Side-chain swaps in a minibinder for oleoyl-ACP hydrolase

The target is oleoyl-ACP hydrolase from Eubacteriales.

Target sequence: MIYCNNYKIGLEDIGIKNEATNKALLAIMEDVAGLHSASVGYGVLDIETKKRVWILLDWKMKVIKRPKYNDDIKAETWSRKVERLYAYRDFQLKDKEGNIIAIGTSRWILIDTDRKRPMKLTADIADLYESETDKSVFPEQIEDIKCENYLFKKDYYIQRRDIDINEHMHNLNYLDMAYEILPEDVYKNKVFDNIRIVYKKEILYGEKVVCYYEEQGNKHIITAKSKDKINAIIELS

Starting binder sequence: MSEDVRKDLRTFILFAKNDAGAYSGFDPGHAFENFVSFVKDVTGNLDSVDYDAIGLSEDEAREALADPANYQALADHFA

All structures and binding outcomes here are computed predictions, and none has been checked by experiment.

The first mutant makes the binder swaps D8->R, K17->S and Y23->K, and predicted binding is greatly reduced. In the starting design, D8 forms a salt bridge with target R84, K17 makes a backbone hydrogen bond to target K229, and Y23 rests against target I47, V53 and N166. The mutant cannot be placed reliably. Putting arginine opposite arginine is a plausible cause, though losing the tyrosine ring could also matter. The starting design remains the incumbent, the best so far and the base for further swaps.

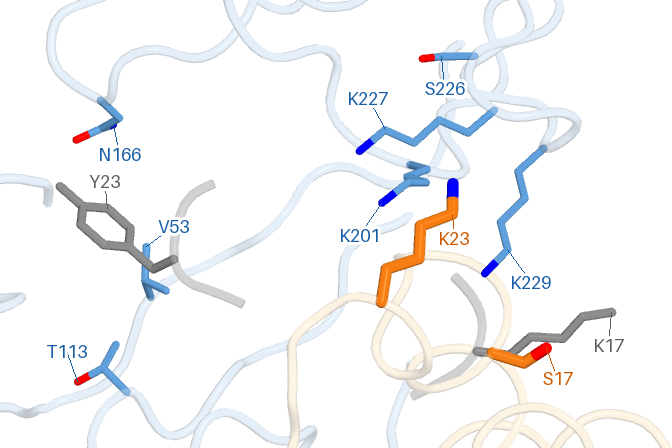
Y23->K and K17->S are overlaid on the earlier pose near target V53, N166 and K229, with old side chains gray, new ones orange and target residues blue. Throughout, dashed lines are the polar contacts of just the one model drawn; the description keeps to bonds found in a majority of the models.

With D8->L and F26->H, the modelled interaction gets much weaker. Leucine might preserve the packing of binder D8 against target L85, but it cannot pair with the charge of target R84. Binder F26, in the loop, only grazes target K116, so suspicion falls mainly on position 8, although there is no dependable pose to confirm this.

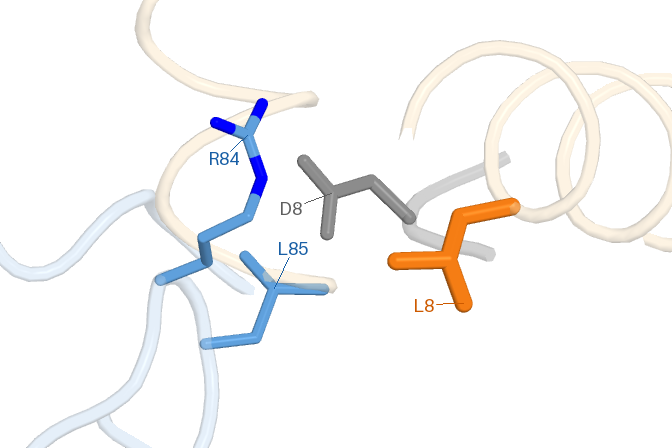
D8->L is overlaid on the earlier pose beside target R84 and L85.

The pair K17->V and A20->M, both in helix 1, is predicted to be neutral. Valine loses the hydrogen bond to target K229, while methionine reaches target K200 from a position that had no consistent partner. The changes may cancel, or both may matter little. Neither is kept.

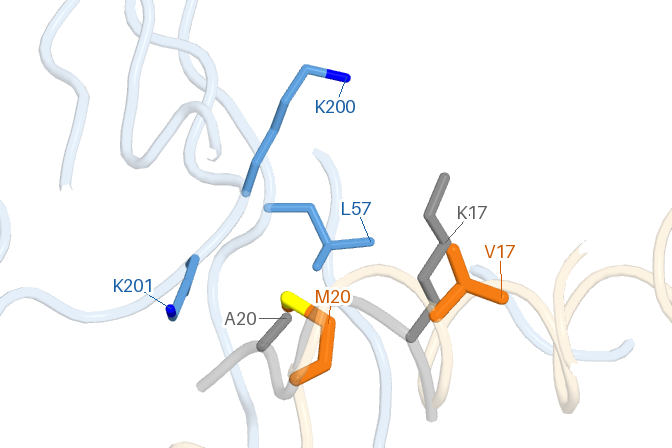
A20->M and K17->V are shown with target L57, K200 and K201.

Combining N18->W with N34->F is computed to be very unfavorable. Binder N18 lay against target K200, and N34, in helix 2, hydrogen-bonded to the backbone of target R115. No convincing complex emerges, perhaps because bulky rings do not fit where the small amides sat.

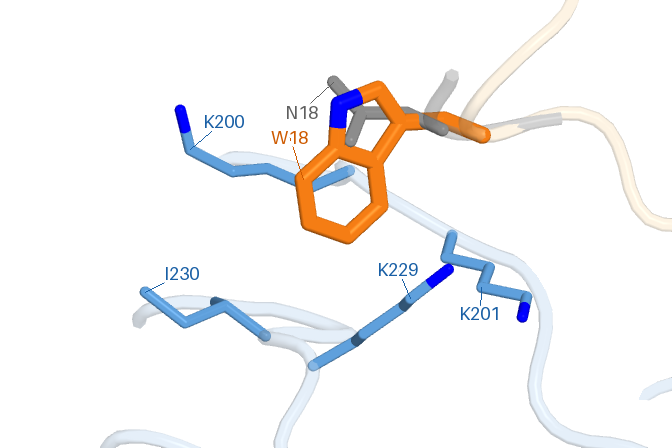
N18->W is shown among target K200, K201, K229 and I230.

F15->Q, A22->I and F38->L leave predicted binding essentially unchanged. The binder shifts, and its residue 15 leaves target I111, R117 and P118 for L85 and Y86. Binder L38 keeps only target R117 of the old ring's partners, while binder I22 meets target I55 and L57 and bonds backbone to backbone with target K200. New hydrophobic packing may offset the lost aromatic contacts. The incumbent stays.

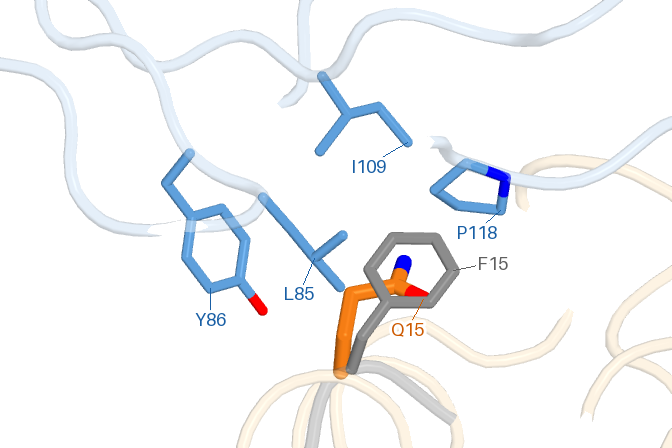
F15->Q is shown near target L85, Y86, I109 and P118, with the old binder superposed on the new pose.

For F15->K with N18->R, predicted affinity decreases sharply. Binder F15 covered the largely nonpolar surface of target I111 and P118, next to R117, and binder N18 touched target K200. Both swaps bring positive charge toward basic target residues, which could explain why the mutant finds no clear placement.

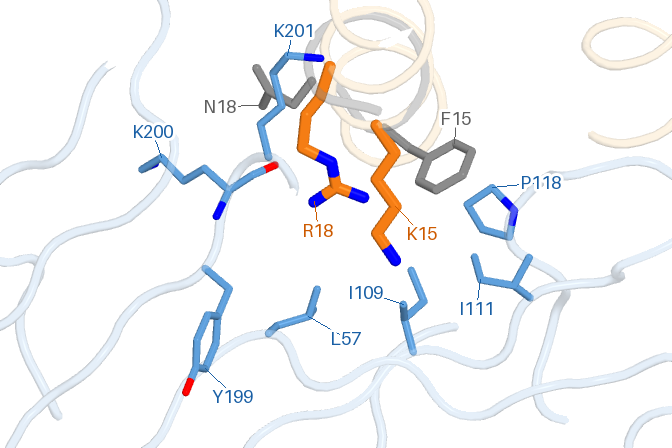
F15->K and N18->R are overlaid on the earlier pose near target I109, I111, P118 and K200.

D4->Y and D8->Y together are predicted to be strongly deleterious. The two aspartates sit a turn apart on helix 1, both touching target R84. Tyrosine can stack against arginine, but no reliable pose shows that here, suggesting that rings are a poor substitute for negative charge at this spot.

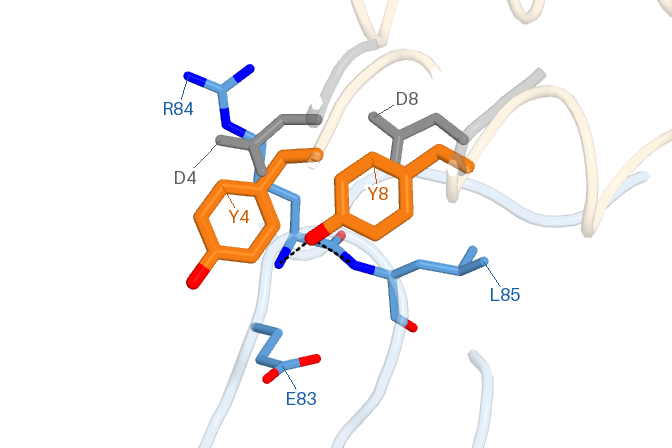
D4->Y and D8->Y are shown beside target E83, R84 and L85.

The mutant carrying G21->R, Y23->L and D41->R has a far weaker modelled interaction. Binder D41 formed a salt bridge with target R117, so reversing its charge probably creates repulsion. Leucine also lacks the hydroxyl that let binder Y23 bond to target N166, and residue 21 gains bulk where glycine only brushed target E202. With the pose uncertain, these effects cannot be separated.

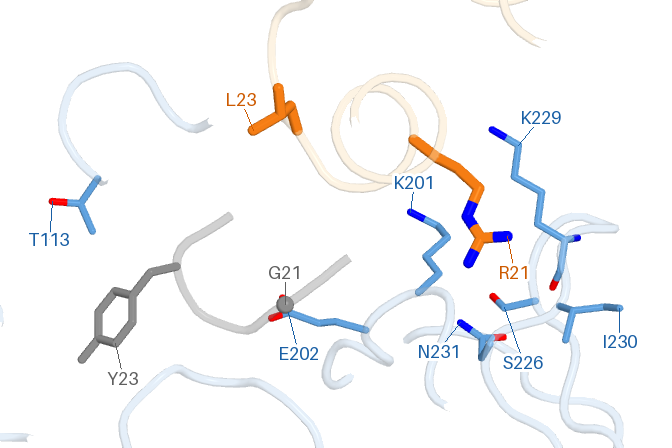
Y23->L and G21->R are overlaid on the earlier pose near target T113, K201, E202 and K229.

Swapping D4->W, F12->Q and V42->D is computed to be highly unfavorable. Binder D4 and V42 both contacted target R84, the latter through a backbone hydrogen bond, and binder F12 leaned on target R117. The new contacts are unresolved, so the lost acid, the lost ring and the charge replacing valine are all possible causes.

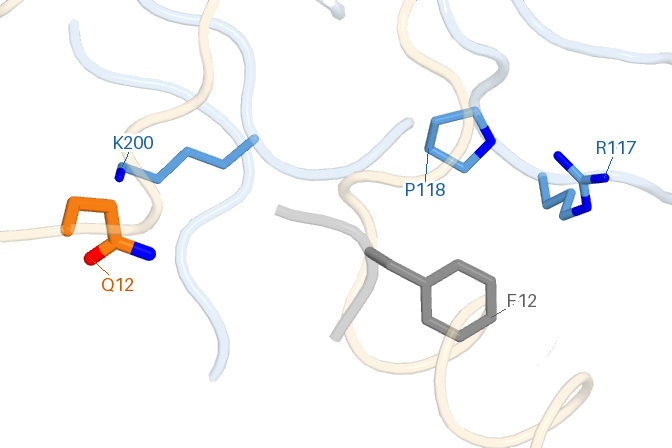
F12->Q is overlaid on the earlier pose with target R117, P118 and K200.

Predicted binding is about the same after the loop swaps Y23->F and F26->D. Residue 23 gives up target I47, V53 and N166 and settles against target R117, which binder N34 now touches too. Binder D26 has no lasting contact. The original tyrosine contacts thus seem replaceable, but the swaps are not carried forward.

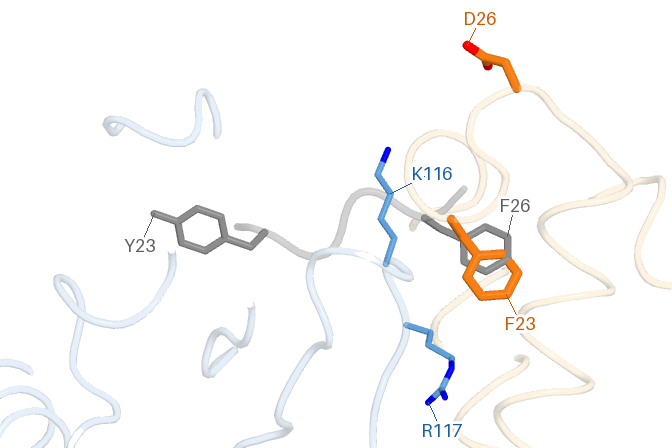
Y23->F and F26->D are shown near target K116 and R117, with the old binder superposed on the new pose.

With F26->S, N34->Q and S37->Y, predicted affinity decreases steeply. On helix 2, N34 hydrogen-bonded to the backbone of target R115, and S37 to target R117. Hydrogen bonds are sensitive to distance and angle, so longer side chains may overshoot these partners, though the complex is too uncertain to show it.

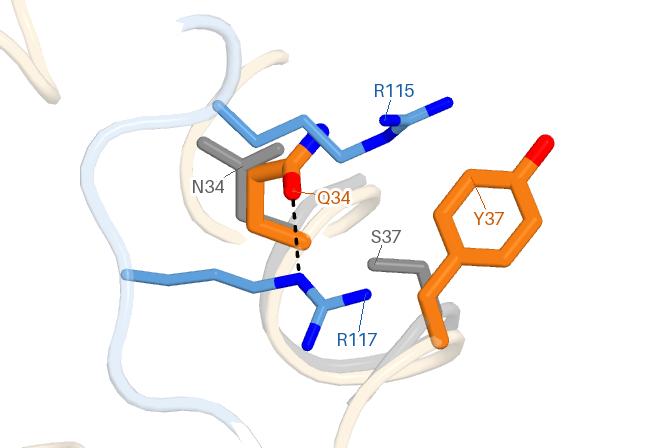
N34->Q and S37->Y are shown with target R115 and R117.

With F15->S, D41->E and V42->A, predicted affinity increases greatly. Binder S15 only skims target L85, Y86, I109 and P118. Binder E41 keeps the salt bridge to target R117 with a longer reach, and A42 drops the backbone hydrogen bond to target R84. These local changes hardly explain the gain, but the whole binder also moves. Its D4 now forms salt bridges with target R84 and K120, while its T11 loses a hydrogen bond to target Y86. Better charge pairing in the shifted pose may be responsible, though no single swap can take the credit. This mutant becomes the incumbent.

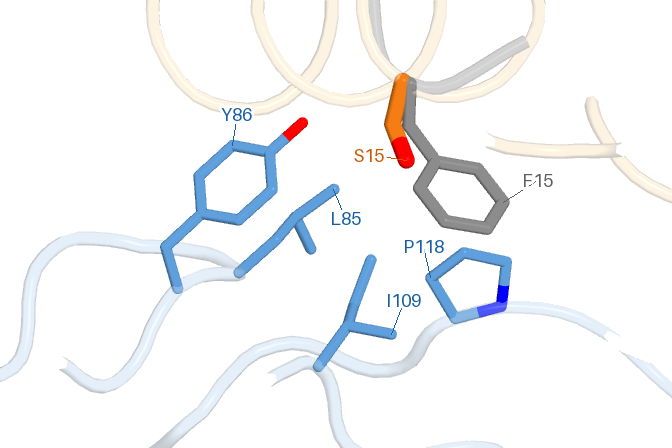
F15->S is shown near target L85, Y86, I109 and P118, with the old binder superposed on the new pose.

On this background, F12->Q, F38->M and E41->V are predicted to be severely deleterious. All three old side chains engaged target R117, the rings by packing and the glutamate by charge, and binder F38 also touched target L85 and K120. Removing so much from around one arginine probably explains the lack of a trustworthy pose.

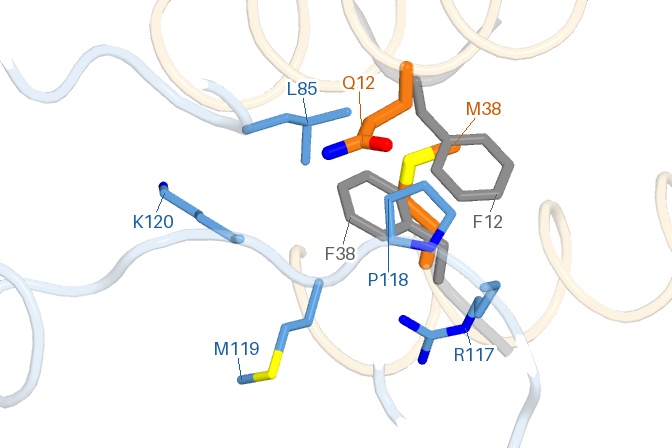
F38->M and F12->Q are overlaid on the earlier pose near target L85, R117, P118 and K120.

D8->Y, S15->K and S37->G make the modelled interaction much weaker. Tyrosine cannot replace the salt bridges from binder D8 to target R84 and K120, lysine brings charge to a mostly nonpolar patch, and glycine removes a hydroxyl that bonded to target R117 and may loosen helix 2. Any of these could leave the binder without a defined placement.

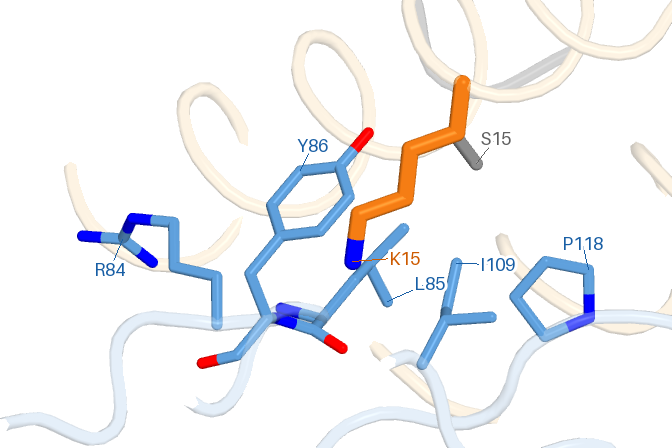
S15->K is overlaid on the earlier pose near target L85, Y86, I109 and P118.

The combination of S15->F and N34->A is computed to be favorable. The restored phenylalanine sits against target I109 and P118, which serine scarcely reached. Binder A34 retains packing against target R117 and adds a backbone hydrogen bond to it. Elsewhere, binder Y23 moves off target I109 and P118 onto K116, binder F12 gains target P118, and binder H30 bonds to the backbone of target R115. The ring's nonpolar packing and alanine's preference for helices may both contribute. Both swaps enter the incumbent.

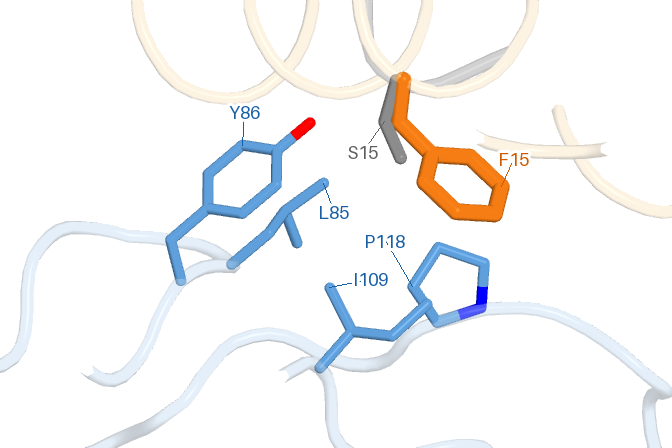
S15->F is shown with target L85, Y86, I109 and P118.

After D19->E and G21->E, predicted binding is heavily reduced. Binder D19 touched target L57, hydrogen-bonded to target Y86 and paired with target R107, while binder G21 bonded backbone to backbone with target E202. No credible pose remains. An extra methylene may spoil the fit at position 19 despite the conserved charge, and an acid at 21 may repel target E202.

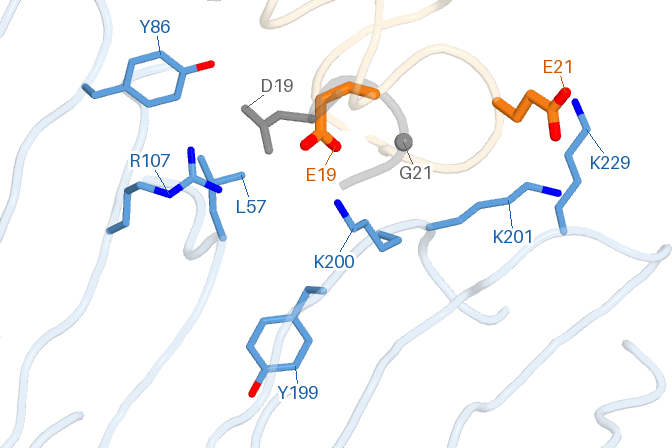
D19->E and G21->E are overlaid on the earlier pose near target L57, Y86, R107 and K200.

D8->H with Y23->K is predicted to be strongly deleterious. Histidine still touches target R84 and K120 but forms neither salt bridge, and binder D4 loses its own bridge to target R84. Lysine leaves target I111 and K116 for I55 and E202, hydrogen-bonding to target N171 and the backbone of M169. These new contacts apparently cannot make up for the lost charge pairs and ring packing, and the incumbent stands.

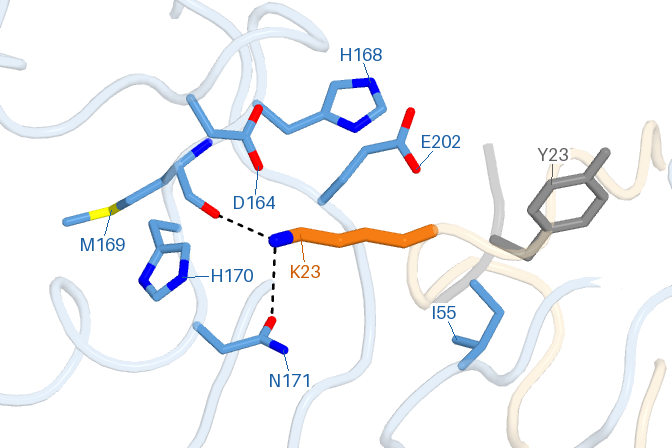
Y23->K is shown with target I55, M169, N171 and E202.

The best design overall is the mutant made by S15->F and N34->A, with predicted binding greatly improved over the start. Because position 15 returns to phenylalanine, its net swaps are N34->A, D41->E and V42->A.

Final binder sequence: MSEDVRKDLRTFILFAKNDAGAYSGFDPGHAFEAFVSFVKEATGNLDSVDYDAIGLSEDEAREALADPANYQALADHFA

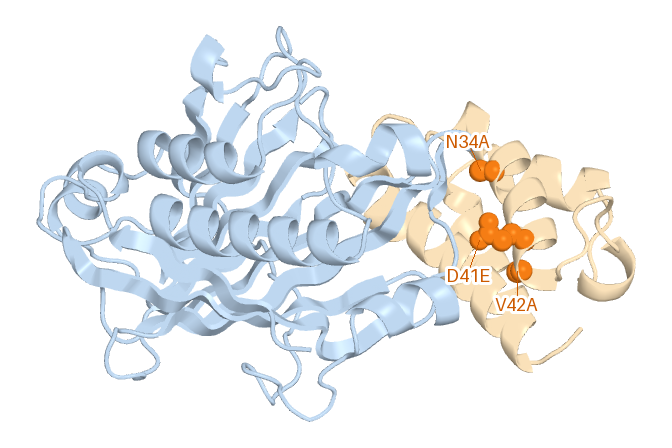
The whole final complex is shown with the target pale blue, the binder pale orange and side chains that differ from the start as orange spheres.

The predictions favor a binder that meets this target's basic residues with well-placed acids: D4 and D8 for target R84 and K120, D19 for target R107, and E41 for target R117. They also favor phenylalanines at binder positions 12, 15 and 38, which together cover target L85, I109, R117 and P118, although position 15 accepts serine or glutamine in some combinations. Small side chains suit positions 34 and 37, where alanine and serine lie close to target R117. Binder G21 and A22 supply backbone hydrogen bonds to target E202 and K200, and an aromatic residue at 23 suits the surface of target I111 and K116.

The predictions disfavor losing the acid at binder position 8 or 41, placing lysine at 15 or 23, and enlarging 18, 21, 34 or 37. Every mutant combines several swaps, so these preferences are inferred from patterns, and the most consistent is that the aspartate at position 8 is worth keeping.